Interviewer: How does a small protein grip a surface where oily side chains lie among charged ones? That is the problem at this mostly helical site on a putative bacterial transcriptional regulator.

The target is: MLPVKRQNLGELEMAVLEHLWTSASGDAKGVHKSIGTQRGISLNTIQSTLERLFRKQLLKREKISHSYVYSPSVQRGELMTQLIDDVVKTLSGGKTDYLLSAFIDYAAREDESSLDRLEQLIAQRRADEPSDKNE

The starting minibinder is: SPEDTPEAQFEMKGATAWQDLQAALAHSQAGAPAEELLREADDVDRQADDIGRLIRETAGEISPEDRLDQKLFLSLLRAMTKVLKDQVREAAQ

Backbone model:
Amino acid sequence: MLPVKRQNLGELEMAVLEHLWTSASGDAKGVHKSIGTQRGISLNTIQSTLERLFRKQLLKREKISHSYVYSPSVQRGELMTQLIDDVVKTLSGGKTDYLLSAFIDYAAREDESSLDRLEQLIAQRRADEPSDKNE
Amino acid sequence: SPEDTPEAQFEMKGATAWQDLQAALAHSQAGAPAEELLREADDVDRQADDIGRLIRETAGEISPEDRLDQKLFLSLLRAMTKVLKDQVREAAQ
Repeated sequence: MLPVKRQNLGELEMAVLEHLWTSASGDAKGVHKSIGTQRGISLNTIQSTLERLFRKQLLKREKISHSYVYSPSVQRGELMTQLIDDVVKTLSGGKTDYLLSAFIDYAAREDESSLDRLEQLIAQRRADEPSDKNE
Repeated sequence: SPEDTPEAQFEMKGATAWQDLQAALAHSQAGAPAEELLREADDVDRQADDIGRLIRETAGEISPEDRLDQKLFLSLLRAMTKVLKDQVREAAQ
């Protein structure tokens, strides 16, 4: 099998993250059994991938019985929020309104019901905010 | 198989497109030439086209609510890609 390319290695990081979002947690052997063996990827490569995701603060880990068990430190929606923040920081220190306007425009063009769904998600987010000011 | 479900196909294509966009952003931070960045962004747009086709082709196999969430994801990918292209073009002038 040919060596894994740089792009393929990043593809593996996403596959591992998607797996852990679904399974909630896993050690290197469990992740390797689930996604590594069918892809022809070694246990060592899975271990390295888990370490990179941990150092990127996308995973957390706990030592249990002499091995690490990894779990997501961010949810899928939180990753999207981090990517949006990175775009704003990278491309311009003041173009947040432009990104939001483009997002709204694309959502409306894709399906007008998307705006109603977006309002629903925003309302849910506000309802889920902590009420520590009142308690 | 689980790998062949509409949800798995969407997640695979979505993960690839997000990763390629993140790579383009990293290259932009490293000072890559505008032509390279625009080619990378155009590739993400082609992947977005494929994701849109997948959403349409699988509409009868997923719930309406899940389909709207997929369309919101696609819209965000498109918007971020457009912002990248606009900034790259503006900086090149």

Designer: The binder lays its first and third helices against the site. All structures and binding effects here are computed estimates, which only experiments could confirm. Each mutant is built on the running best and compared with it, beginning with the starting design.

Interviewer: Tell me if K82E compromises binding.

Designer: No, predicted binding is intact. In the binder's third helix, K82 hydrogen-bonds to target Y98 and rests against Y106, whereas glutamate only grazes Y106. The binder shifts: its L76 reaches target V87, while its L25 leaves V87 and L91 and its V83 leaves L91. With no net gain, the change is not kept.

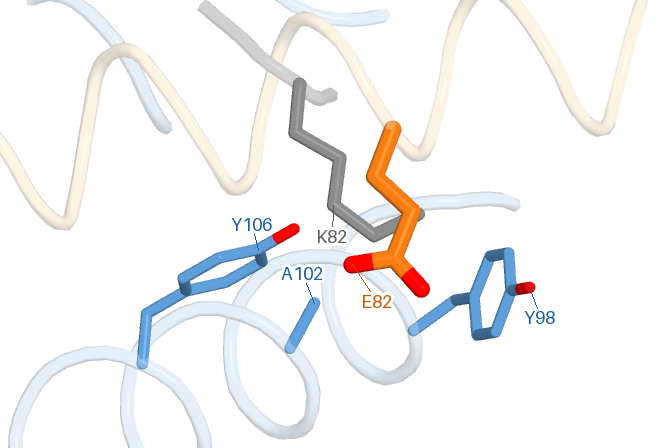
K82E beside target Y98, A102 and Y106, with the old side chain gray, the new one orange and target residues blue. Throughout, dashed lines are the polar contacts of just the one model drawn; the description keeps to bonds found in a majority of the models.

Interviewer: Can S75A be regarded as beneficial for engaging the target?

Designer: No, it is predicted to be inconsequential. Either residue at this third-helix position nestles against target F103, Y106 and A107. Alanine gives up serine's hydrogen bond to the A107 backbone, and the pose shifts, bringing binder L74 against target E110. That bond seems dispensable or compensated, and serine stays.

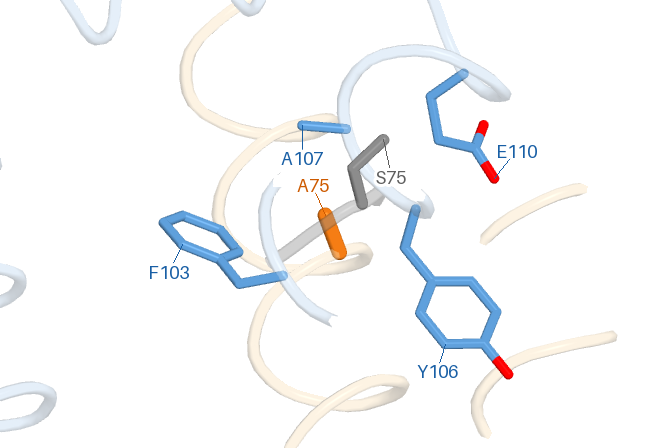
S75A among target F103, Y106, A107 and E110.

Interviewer: Does K71N impair binding to the target?

Designer: No, modelled binding is left intact. K71, also in the third helix, forms a salt bridge with target D111. Asparagine keeps the contact with target E110 and hydrogen-bonds to S114 instead, while binder L72 reaches target L118. It looks like an even trade, so lysine remains.

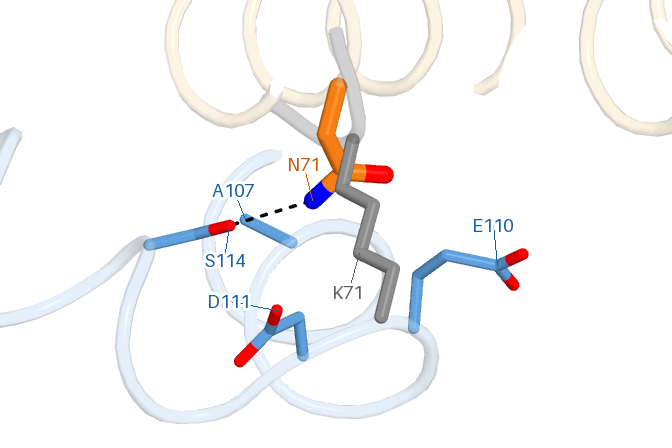
K71N near target E110, D111 and S114.

Interviewer: Assess whether D69Q damages binding.

Designer: It does; predicted binding suffers. Third-helix D69 forms a salt bridge with target R117, which neutral glutamine cannot do. Losing that attraction is a plausible cause, but the mutant cannot be placed reliably on the target, so its contacts are unknown. Aspartate stays.

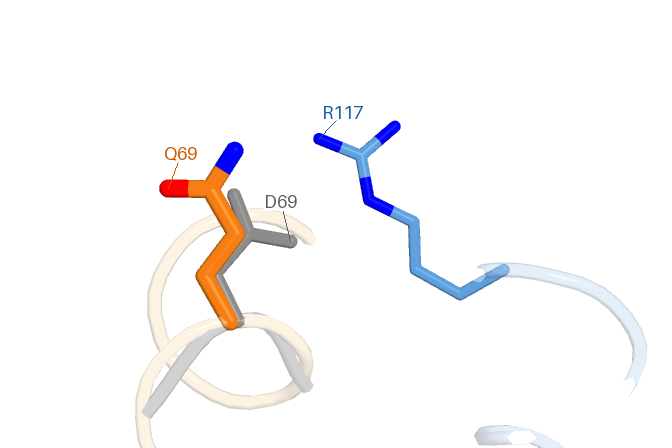
D69Q beside target R117, with the mutant laid onto the earlier design's pose.

Interviewer: Would A79I likely compromise the binder's hold?

Designer: Yes, the hold is expected to weaken. A79 sits on the third helix against target A102 and F103. A bulkier, branched side chain may not fit there, though the mutant has no dependable pose to confirm it. The starting design remains the running best.

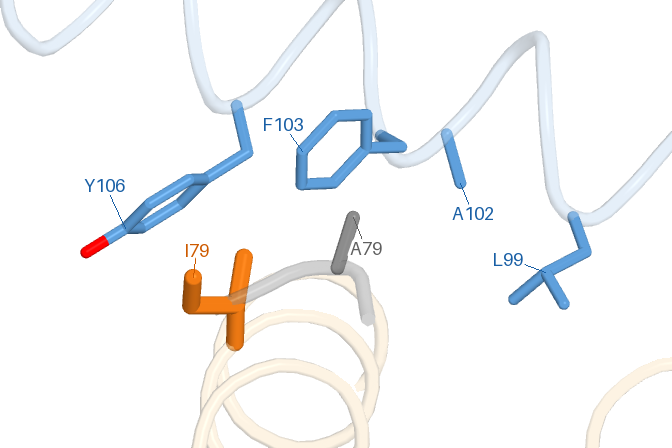
A79I among target L99, A102, F103 and Y106.

Interviewer: Is the E11F mutant worth synthesizing if my goal is tighter binding?

Designer: Yes, likely worth it: the predicted gain is large. In the first helix, E11 puts a negative charge near the target's own E18. Phenylalanine instead settles against target M14, W21, R76, L79 and M80, probably both relieving repulsion and burying a largely oily patch. Binder M12, L21 and F73 also gain contact with target E18, V87 and I84, respectively, although binder W18 leaves L83. This mutant becomes the running best.

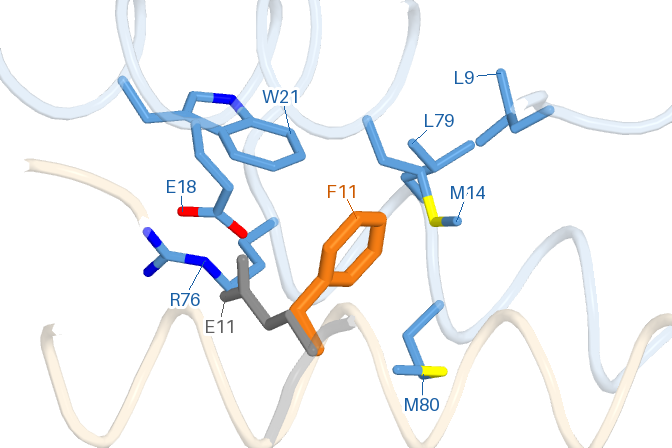
E11F among target M14, E18, W21, R76, L79 and M80, with the old binder laid onto the new pose.

Interviewer: Tell me if Q19V compromises binding.

Designer: Yes, computed binding is compromised. In the running best, first-helix Q19 lies against the target loop at N8 and L9 and hydrogen-bonds to the L9 backbone. Valine cannot make that bond and touches target M14 instead. Binder A15 and W18 pick up target M14 and L83, but binder E90 loses its salt bridge to K95. The lost polar contacts probably outweigh the gains, and glutamine stays.

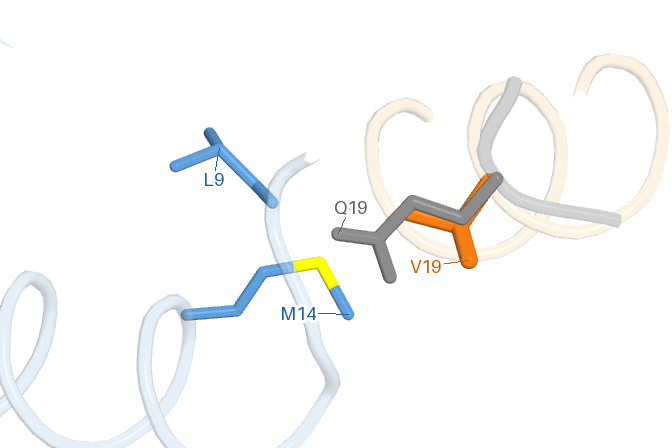
Q19V near target L9 and M14, with the old binder laid onto the new pose.

Interviewer: Can L68E be regarded as beneficial?

Designer: No, it is predicted to be detrimental. Third-helix L68 leans on target S113 and R117. Glutamate keeps those contacts and adds a hydrogen bond to S113, but brings its charge close to target D111. Binder K71 also stops packing against E110 and D111. Repulsion is the likely culprit, so leucine is retained.

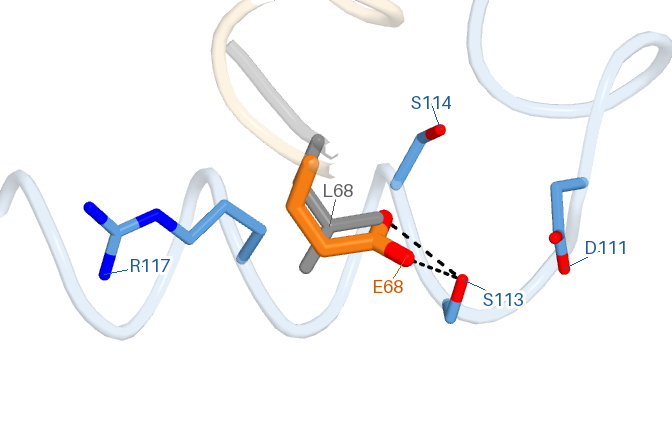
L68E beside target D111, S113, S114 and R117.

Interviewer: Does R78Y impair binding?

Designer: Yes, modelled binding is impaired. Arginine and tyrosine both reach from the third helix to target Y106, and elsewhere binder M12 loses touch with target E18. These contacts don't clearly explain the decline. Arginine stays.

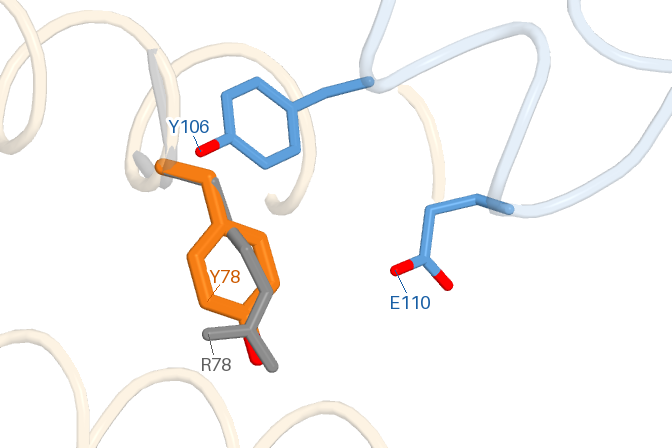
R78Y next to target Y106 and E110.

Interviewer: Assess whether V83I damages binding.

Designer: It doesn't; predicted binding is stable. Both side chains meet target Y98 and L99 from the third helix, while binder L76 loses target I84. There seems to be room for the extra carbon but no reward for it, so valine remains.

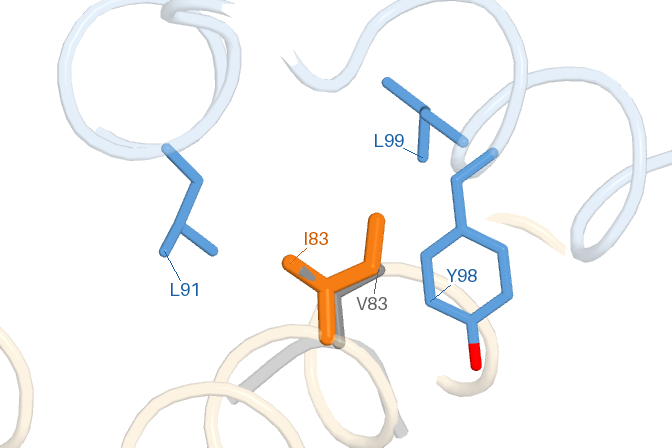
V83I among target L91, Y98 and L99.

Interviewer: Would L76A likely compromise the hold on the target?

Designer: Yes, a looser hold is predicted. Third-helix L76 spans target I84 and F103, while alanine reaches only F103. The I84 contact also disappears in V83I without penalty, so the loss of hydrophobic bulk is a likelier cause than that contact alone. Leucine stays.

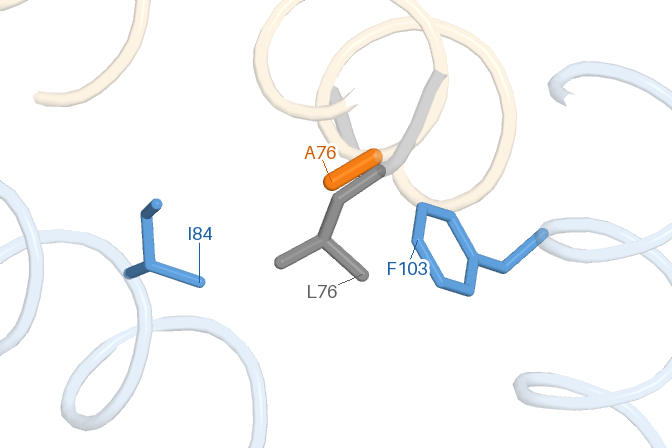
L76A beside target I84 and F103.

Interviewer: Is the L74K mutant worth making for tighter binding?

Designer: Probably not; computed binding looks unchanged. Third-helix L74 only brushes target E110, and lysine forms a salt bridge with it. Meanwhile, binder S75 loses its hydrogen bond to target A107, and binder L76 parts from I84. The bridge may be offset by those losses, or simply worth little in water. The change is not kept.

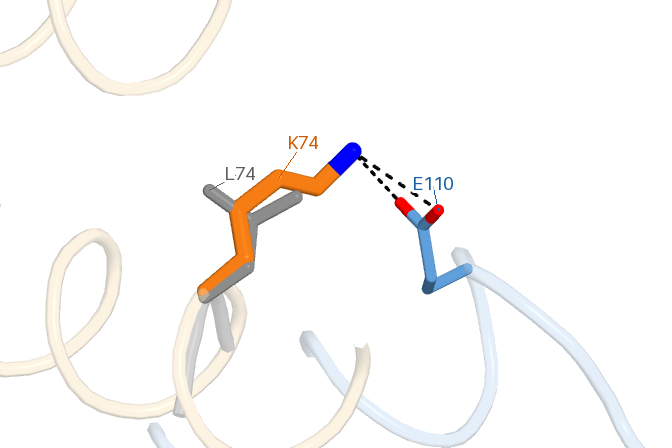
L74K next to target E110.

Interviewer: Tell me if F11H compromises binding.

Designer: Yes, predicted binding is severely compromised. Histidine at this first-helix position still touches target W21 and R76 and hydrogen-bonds to E18, but gives up M14, L79 and M80. Binder M12 and F73 also lose target M14 and I84. Since both glutamate and histidine fare far worse than phenylalanine, covering the oily patch appears to matter, beyond just removing a negative charge. F11 stays.

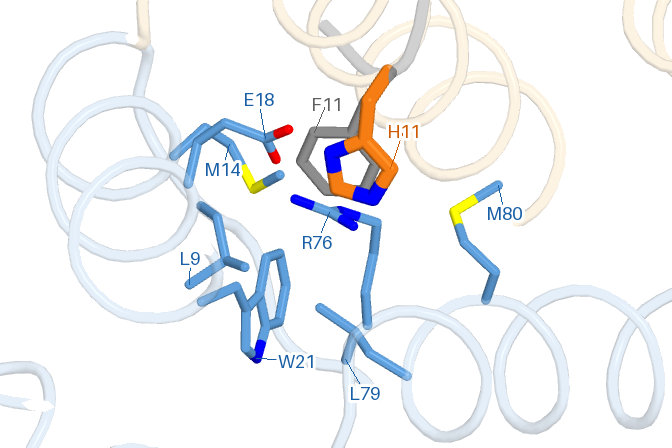
F11H among target M14, E18, W21, R76, L79 and M80.

Interviewer: Can L25R be regarded as beneficial for engagement?

Designer: No, it is predicted to be highly detrimental. First-helix L25 rests on target T90 and L91, whereas arginine finds no lasting partner. Binder M12, L21 and M80 also lose target E18, V87 and V88, respectively. A long, charged side chain probably suits this largely nonpolar spot poorly and unsettles packing elsewhere. Leucine is retained.

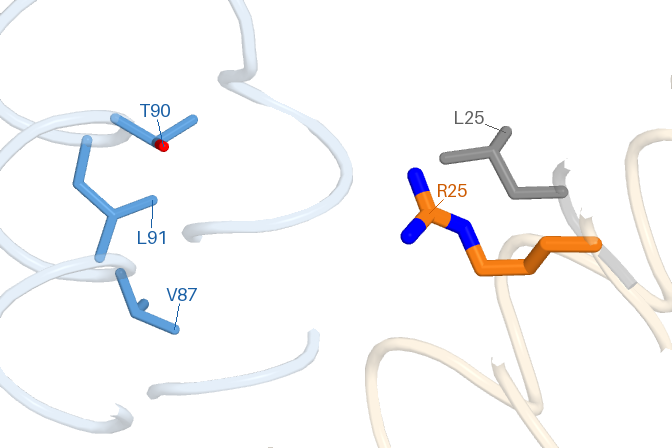
L25R near target V87, T90 and L91.

Interviewer: Does D86L impair binding to the target?

Designer: No, it improves predicted binding. Third-helix D86 hydrogen-bonds to target Y98, while leucine lies against both Y98 and K95. Binder K82 also swaps its hydrogen bond to Y98 for packing, and binder V83 reaches K95. The tyrosine ring and lysine's carbon chain plausibly offer a good nonpolar surface. The change joins E11F in the running best.

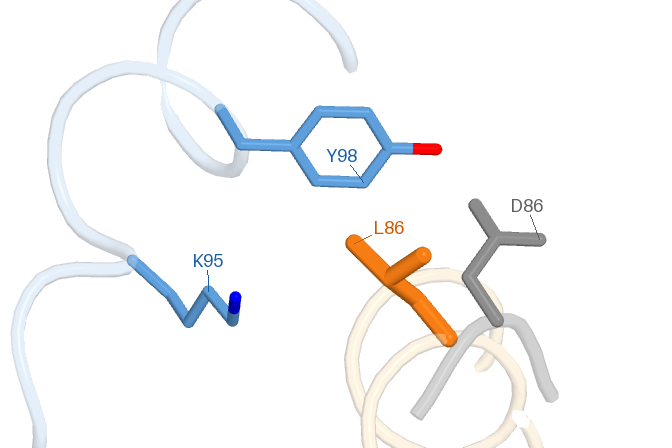
D86L beside target K95 and Y98.

Interviewer: Assess whether W18L damages binding.

Designer: It doesn't; modelled binding improves. In the running best, first-helix W18 touches target I84 and V87, whereas leucine sits on L83 and I84. Binder F10 now meets target M80, and binder Q22 moves from target D86 to V87 and hydrogen-bonds to T90. Binder L25 and M80 lose target V87 and V88. The smaller side chain may let the helix seat more comfortably, and the change is kept.

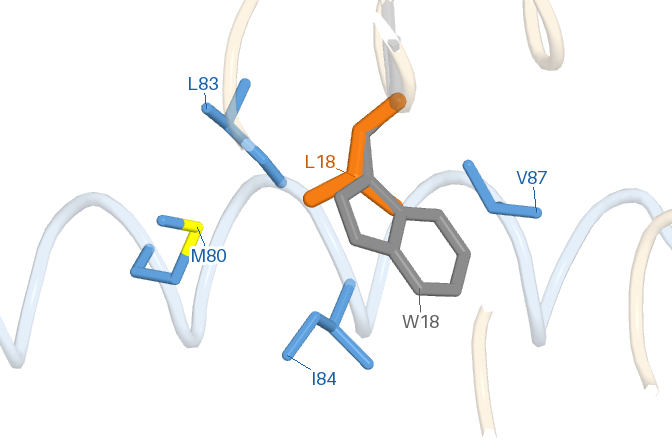
W18L among target M80, L83, I84 and V87.

Interviewer: Which design is best overall?

Designer: The one carrying E11F, W18L and D86L. It is predicted to bind far better than the start, with a confidently modelled interface.

Its sequence is: SPEDTPEAQFFMKGATALQDLQAALAHSQAGAPAEELLREADDVDRQADDIGRLIRETAGEISPEDRLDQKLFLSLLRAMTKVLKLQVREAAQ

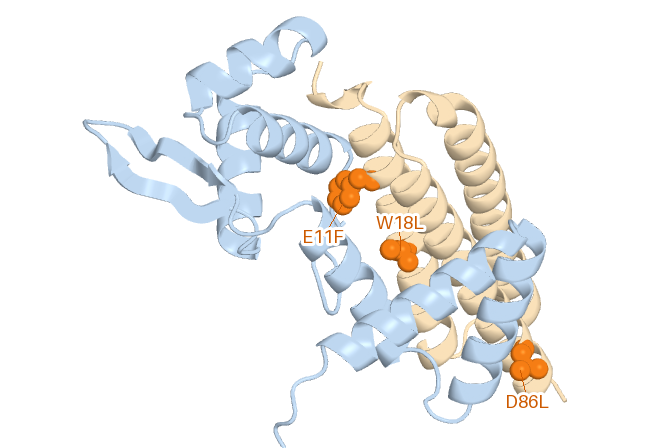
The whole final complex, with the target pale blue, the binder pale orange and side chains that differ from the start as orange spheres.

Interviewer: So what does this target want from a binder?

Designer: The predictions favor well-fitted hydrophobic side chains along both helices. On the binder's first helix, that means phenylalanine at 11 for the target patch around M14, W21, L79 and M80, leucine rather than tryptophan at 18, and leucine at 25 against target T90 and L91. On the third, they favor leucine at 76 and a small alanine at 79 beside target F103, valine or isoleucine at 83, and leucine at 86 against target K95 and Y98.

They also favor keeping particular polar residues: binder Q19 for the target's L9 backbone, D69 for target R117, and R78 beside target Y106. Binder positions 71, 74, 75 and 82 tolerate the changes tried, so an available hydrogen bond or salt bridge is not automatically valuable. The models argue against polar residues at 11, arginine at 25, a negative charge at 68 near target D111, added bulk at 79 and lost bulk at 76.